The target is a terpene synthase metal-binding domain-containing protein from Pentapetalae, possibly a single domain of it.

Target sequence: MANDDMYDTYGSLDEVELFTDAVKRWDTGAMVKLPCYMQICYLAMFNFGNDLAYYDLKIHGLNLLSNIKNEVANNVLGYFEFFLFL

Starting nanobody, numbered sequentially along the chain: QVQLQESGGGLVQPGGSLRLSCSASGSISKLLEMGWYRQALGKQRELVANIYINGQADYIDSVKGRFTISRDNAKNMVYLQMNSLKPEDTAVYFCNAIDLIDLRDLEFEDYWGQGTQVTVSS

Here is the predicted structure of the unmutated complex.
Amino acid sequence: MANDDMYDTYGSLDEVELFTDAVKRWDTGAMVKLPCYMQICYLAMFNFGNDLAYYDLKIHGLNLLSNIKNEVANNVLGYFEFFLFL
Amino acid sequence: QVQLQESGGGLVQPGGSLRLSCSASGSISKLLEMGWYRQALGKQRELVANIYINGQADYIDSVKGRFTISRDNAKNMVYLQMNSLKPEDTAVYFCNAIDLIDLRDLEFEDYWGQGTQVTVSS
């Protein structure tokens, strides 16, 4: 007896909420509860955001870290797919 | 290797509107940020507006509510709609872009256009 729709719905929602919360916290401590593939993706997004913010500061003298965090946090699925597709 | 070309500058009366356009061409990888900076005579270049690849935008306080930045990722274009223009907005406006040139090493490159003059005068 297969009831696959309930699996997919509940498991994905909880994991997406945990991932989004970790991104909003911008803290590597929050990711430890995530599945391995999400931890890899989270670290890629975290490193990307910090490196881009450093580049803006170095090249333009602009501290855009908060803005970049908001851009990533408000577009989590887009950035998640961006790094998974790599 | 990326070339940026601005257009849409000109002379306009106070309260008027202009729309600036900037096209990116060449060896484009992924334009993470596009933006507009301006430099008034005798002053340092300053940020006006910046837009990220997913459409979120930043503005300096003096242009909020008057200027709108937008981008068309399919055409590699960025636009600045400037409404309610003031004499203080007179400057050369430069298009800027940050390209992600190496995704594995997170290497970025910074490009500038040649600028377009905006003059707001009665």

All structures and binding effects described here come from computation rather than measurement.

## Candidate 1: Y52F

Against the target, the Y52F variant is predicted to perform worse than the parent sequence. Binder Tyr52, in CDR2, rests against target Asn67, Ile68 and Glu71. Phenylalanine, which lacks the hydroxyl, gains Leu64 but leaves Glu71, and nearby binder Asn54 loses its hydrogen bond to target Tyr79. A loosened hold on this polar patch may explain the decline. Tyrosine stays.

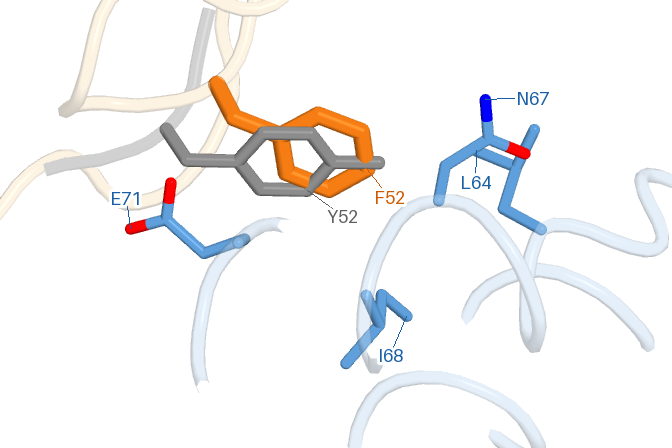
Y52F beside target Leu64, Asn67, Ile68 and Glu71, with the old side chain gray, the new one orange and target residues blue. Each close-up shows one of several predicted models, with close polar atoms joined by dashes; a bond that most other predictions lack is treated as absent in the text.

## Candidate 2: K30R/E33L

Consider K30R/E33L. Relative to the parent sequence, predicted affinity is sharply lowered. In the parent's CDR1, Lys30 touches target Phe82, while Glu33 touches target Leu52 and sits near the like charge of target Asp56. Leucine would remove that repulsion and arginine keeps the positive charge, yet no reliable complex emerges. The cause cannot be assigned to either edit, and both are dropped.

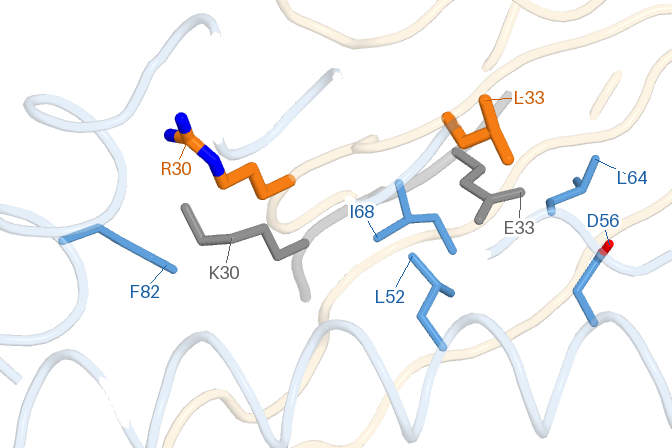
K30R/E33L with target Leu52, Asp56, Leu64, Ile68 and Phe82.

## Candidate 3: L32V

Variant L32V behaves as an improved binder in the model. The shorter valine keeps both of this CDR1 position's contacts, target Phe48 and Leu52. In CDR3, binder Ile98 now reaches Leu52 and binder Phe108 reaches Phe48, although CDR2 gives up two hydrogen bonds. Trimming the side chain may let its neighbors settle closer to this hydrophobic patch. L32V enters the parent sequence.

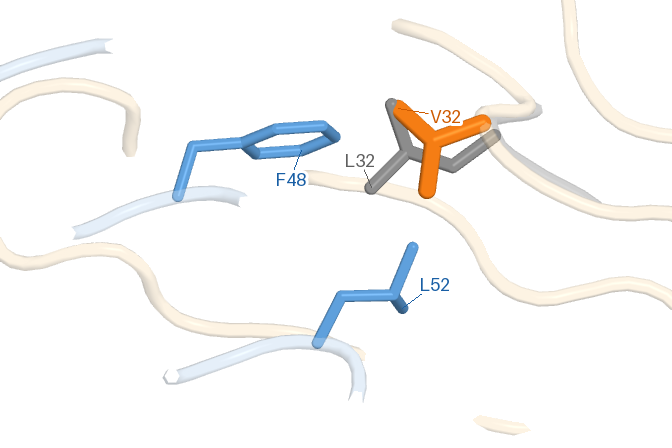
L32V with target Phe48 and Leu52.

## Candidate 4: Y52F

If the binder, now carrying Val32, undergoes Y52F, its complex is expected to form about as readily as the parent's. This time phenylalanine retains all of tyrosine's partners, target Asn67, Ile68 and Glu71, and adds target Leu52 and Leu64. Keeping Glu71 may be why the earlier penalty disappears, which suggests that the hydroxyl's value depends on the surrounding residues. Without a gain, Tyr52 remains.

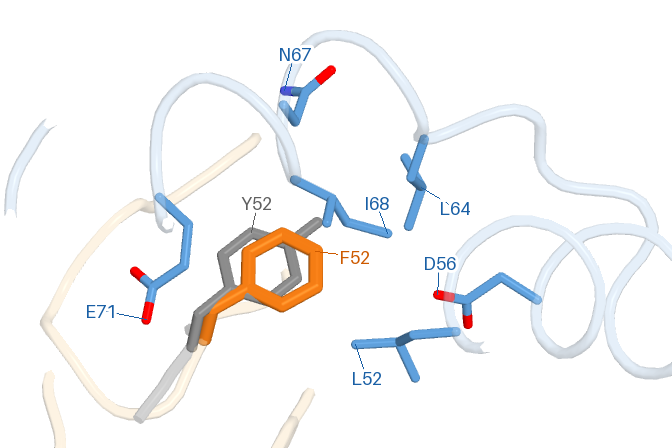
Y52F with target Leu52, Asp56, Leu64, Asn67, Ile68 and Glu71.

## Candidate 5: Y52N/L106I

For the binder carrying Y52N/L106I, the computed association is strongly disfavored relative to the parent sequence. The small, polar Asn52 keeps only target Glu71, abandoning Asn67 and Ile68, and binder Asn54 loses its backbone hydrogen bond to Glu71. In CDR3, Ile106 holds target Phe48 and Asp51 but misses Asn47, which leucine reached. Both sites lose packing, so either could be responsible. Neither edit is kept.

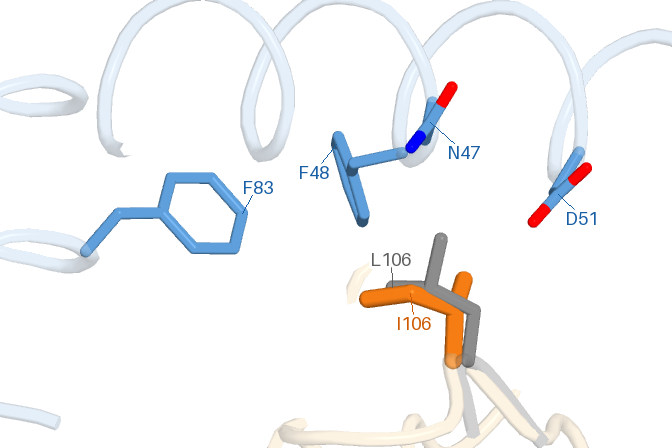
The L106I edit with target Asn47, Phe48, Asp51 and Phe83.

## Candidate 6: F108L

The F108L variant is predicted to perform far worse against the target than the parent sequence. Binder Phe108 in CDR3 spans target Phe48, Asp51, Leu52 and Tyr55 along one helix. With leucine, the model finds no dependable binding arrangement. Leucine is still hydrophobic, so the broad, flat ring is probably what this surface needs. Phe108 stays.

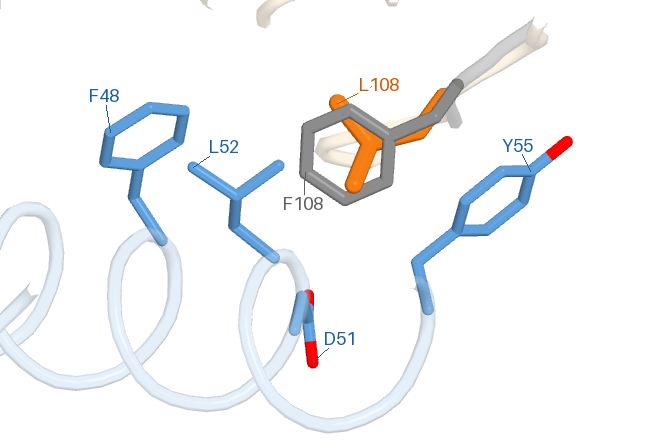
F108L with target Phe48, Asp51, Leu52 and Tyr55.

## Candidate 7: L103A

Consider L103A. The modelled affinity is raised relative to the parent sequence. Binder Leu103 in CDR3 lies against Phe82, Phe83 and Leu86 at the target's C-terminal end. Alanine gives up Phe83 and keeps the other two. A lost contact does not itself explain a gain, though a compact nonpolar group may fit here with less strain. L103A joins L32V in the parent sequence.

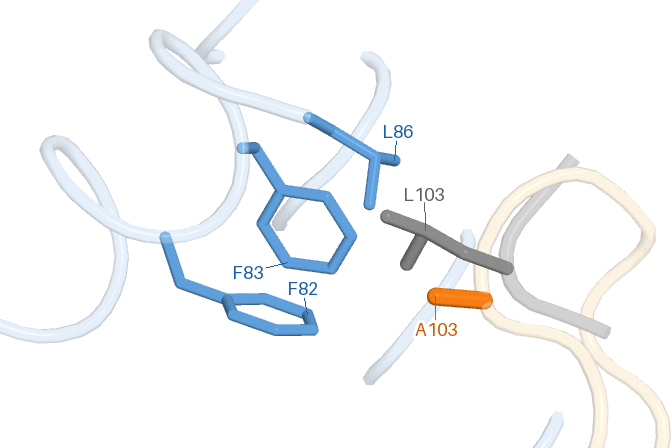
L103A with target Phe82, Phe83 and Leu86.

## Candidate 8: D110G

Variant D110G behaves as a severely compromised binder in the prediction. Binder Asp110 in CDR3 hydrogen-bonds to target His60, makes a backbone hydrogen bond to target Tyr55, and packs against Tyr55 and Ile59. The glycine variant cannot be placed on the target with confidence. Removing the side chain presumably costs the His60 bond and the packing, and may also loosen the loop. The edit is discarded.

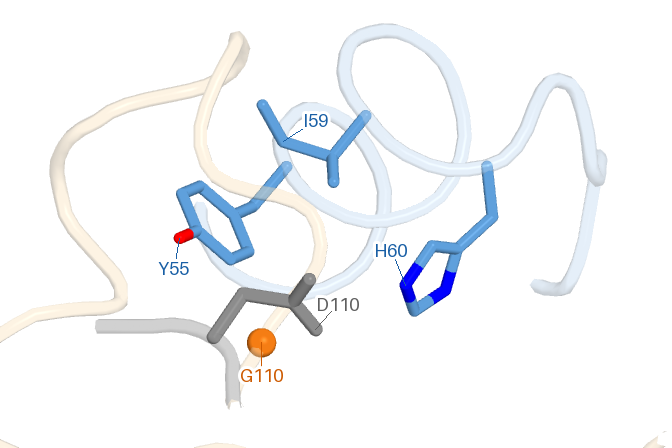
D110G laid onto the parent's pose, with target Tyr55, Ile59 and His60.

## Candidate 9: D110L

If the binder undergoes D110L, its complex is predicted to form much less readily. Leucine preserves the backbone bond to target Tyr55 and the packing on Tyr55 and Ile59, but cannot hydrogen-bond to His60. Binder framework residues Tyr37 and Leu47 also lose target Leu62, and binder Gln56 loses a backbone bond to Glu71. Together with the glycine result, this points to the His60 bond as an anchor that bulk cannot replace. Asp110 stays.

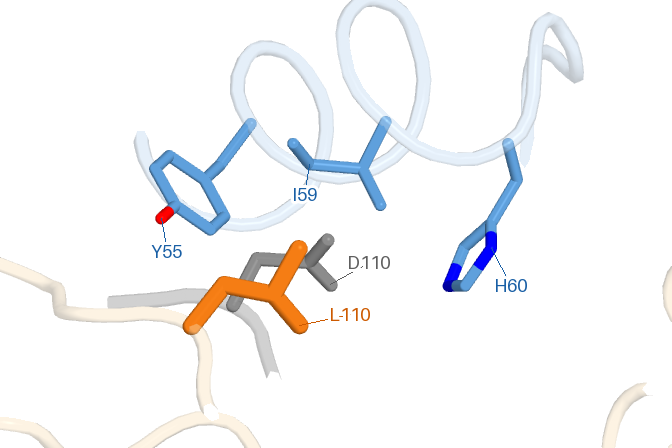
D110L with target Tyr55, Ile59 and His60.

## Candidate 10: N54D

For the binder carrying N54D, the predicted association is on par with the parent sequence. Binder Asn54 in CDR2 touches target Asn75 and makes both side-chain and backbone hydrogen bonds to target Glu71. Aspartate loses the side-chain bond and puts a negative charge near Glu71. Binder Ile53 gains a backbone bond to Glu71 as binder Gln56 loses one. The backbone bonding that remains may cushion the change, which is not adopted.

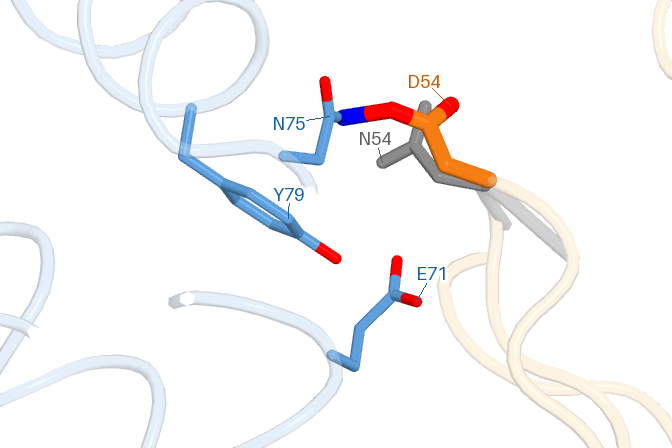
N54D with target Glu71, Asn75 and Tyr79.

## Candidate 11: N54E/Q56E

Against the target, the N54E/Q56E variant is computed to outperform the parent sequence. Binder Glu54 keeps the backbone bond to target Glu71 and the Asn75 contact, and trades asparagine's side-chain bond for packing on Glu71 and Tyr79. Binder Glu56 retains glutamine's hydrogen bonds to Glu71 and Asn74 and adds a contact with Asn70. Wider packing may outweigh the extra negative charge near Glu71, but the two contributions cannot be separated. Both edits pass into the parent sequence.

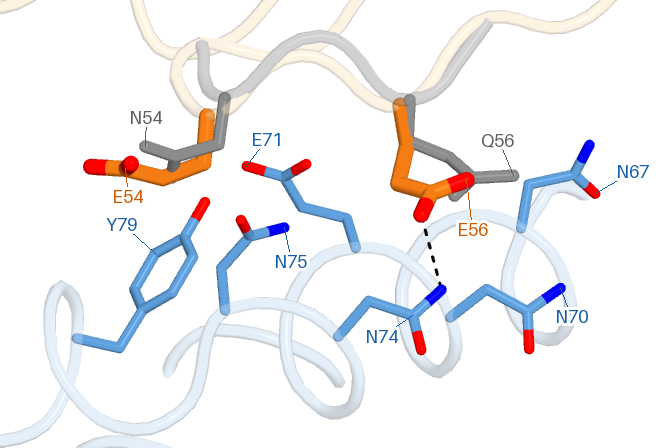
N54E/Q56E with target Asn67, Asn70, Glu71, Asn74, Asn75 and Tyr79.

## Candidate 12: A103Y/F108Y

Consider A103Y/F108Y. Compared with the parent sequence, expected affinity is greatly lowered, and no trustworthy bound structure results. Tyr103 puts a large ring where alanine met target Phe82 and Leu86. Tyr108 adds a hydroxyl to the ring that lay on target Phe48, Asp51, Leu52 and Tyr55. Crowding at either site, or burial of a polar group, could be the cause. Both edits are set aside.

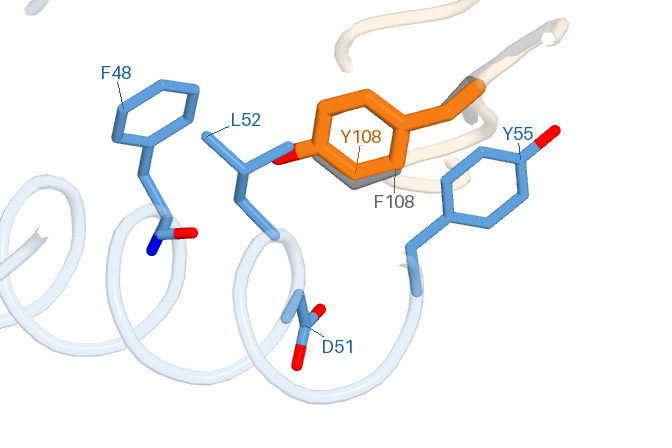
The F108Y edit laid onto the parent's pose, with target Phe48, Asp51, Leu52 and Tyr55.

## Candidate 13: I53W

Variant I53W is modelled as a binder roughly equivalent to the parent sequence. Binder Ile53 in CDR2 only grazes target Glu71 and Tyr79. With tryptophan, the position makes a backbone hydrogen bond to Glu71, but the large ring finds no packing partner. The side chain appears to contribute little at this edge, and isoleucine is retained.

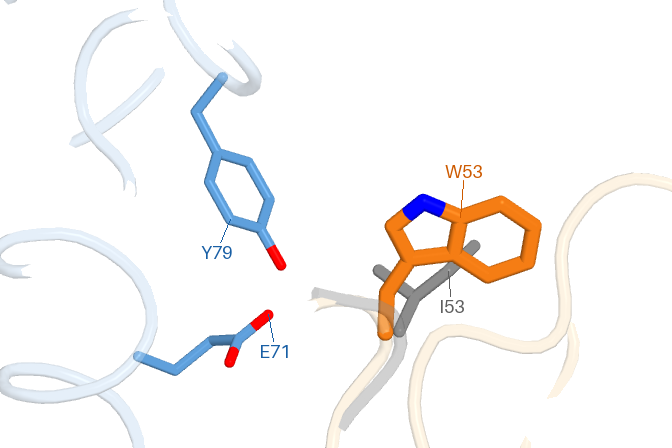
I53W with target Glu71 and Tyr79.

## Candidate 14: N50F

If the binder undergoes N50F, its complex is expected to form about as readily as before. Binder Asn50 in CDR2 just brushes target Leu64, whereas phenylalanine packs against Leu64 and Asn67. Meanwhile, binder Tyr37 loses its hydrogen bond to target His60, and binder Asp58 stops packing on Asn67. The gains and losses seem to cancel, so the parent sequence is unchanged.

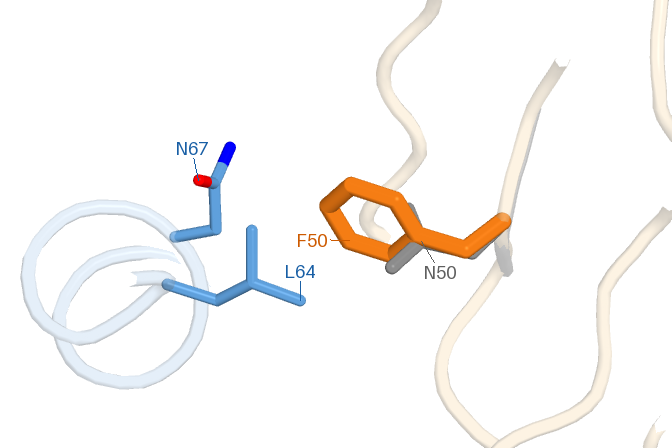
N50F with target Leu64 and Asn67.

## Candidate 15: E33I

For the binder carrying E33I, the computed association is level with the parent sequence. Isoleucine removes the like-charge pairing between binder Glu33 and target Asp56, and packs on target Leu52. However, binder Tyr52 and Ile98 both lose that same leucine, and binder Glu56 loses target Asn70. The new side chain may simply take over packing that its neighbors supplied. Glu33 stays.

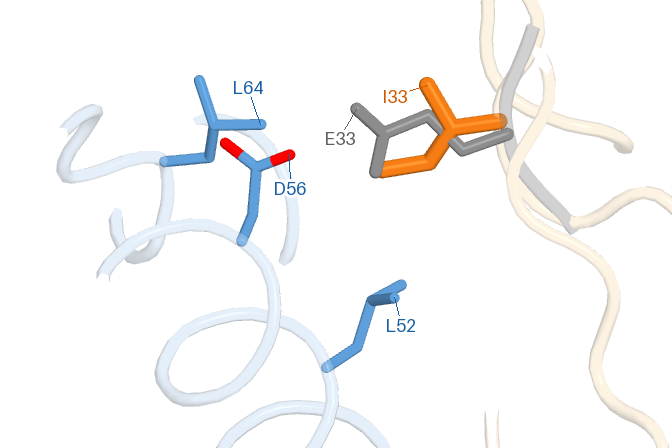
E33I with target Leu52, Asp56 and Leu64.

## Candidate 16: E54D/F108L

The E54D/F108L variant is predicted to perform far worse than the parent sequence, with no credible placement on the target. Aspartate shortens the binder side chain that reached target Glu71, Asn75 and Tyr79, while leucine removes the ring covering target Phe48, Asp51, Leu52 and Tyr55. F108L alone already produced such a collapse and Asp54 was tolerated earlier, so the missing ring is the likelier cause. Neither edit is kept.

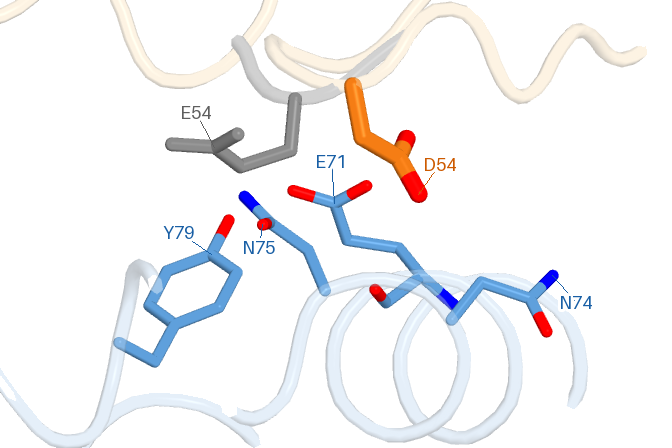
The E54D edit with target Glu71, Asn74, Asn75 and Tyr79.

## Candidate 17: A103D

Consider A103D. Predicted affinity is lowered relative to the parent sequence. Aspartate keeps alanine's contact with target Leu86 but loses Phe82. Binder Arg104 also lets go of Leu86, and binder Glu54 stops packing on target Glu71. A carboxylate is probably a poor match for this hydrophobic end of the target. Ala103 remains.

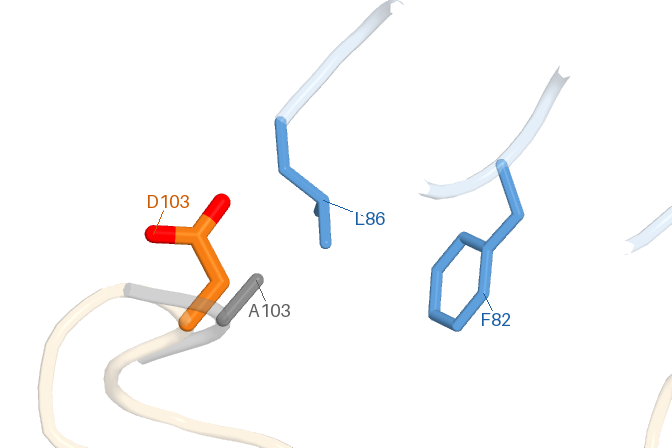
A103D with target Phe82 and Leu86.

## The final design

The best design is candidate 11, which carries L32V/N54E/Q56E/L103A. It is predicted to bind far better than the starting nanobody, with a confidently modelled interface.

Final sequence: QVQLQESGGGLVQPGGSLRLSCSASGSISKLVEMGWYRQALGKQRELVANIYIEGEADYIDSVKGRFTISRDNAKNMVYLQMNSLKPEDTAVYFCNAIDLIDARDLEFEDYWGQGTQVTVSS

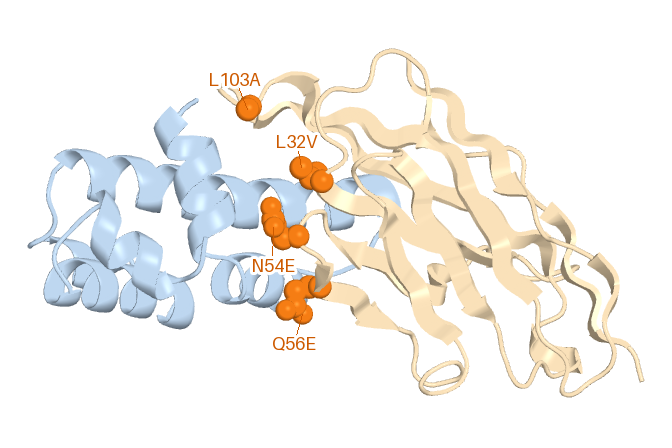
The whole final complex, with the target pale blue, the binder pale orange and side chains that differ from the start shown as orange spheres.

## What the predictions favor

The predictions favor close hydrophobic packing on the target helix bearing Phe48, Leu52 and Tyr55. Binder position 108 appears to need phenylalanine, supported by Ile98, Leu106 and a compact valine at 32. Next to this patch, binder Asp110 supplies a hydrogen bond to target His60, while framework Tyr37 and Leu47 cover target Leu62. At target Phe82 and Leu86, position 103 does best with small, nonpolar alanine.

Along the target stretch from Asn67 to Tyr79, the predictions favor an aromatic ring at binder position 52, with tyrosine the safer choice, and the glutamate pair at 54 and 56. That pair combines broad packing with backbone hydrogen bonds to target Glu71.

The edits to avoid are leucine at 108, glycine or leucine at 110, and aspartate at 103. The pairs K30R/E33L, Y52N/L106I and A103Y/F108Y are also strongly disfavored, though their individual edits are unresolved. Hydrophobic replacements made singly at binder positions 33, 50 and 53 are tolerated but bring no predicted gain.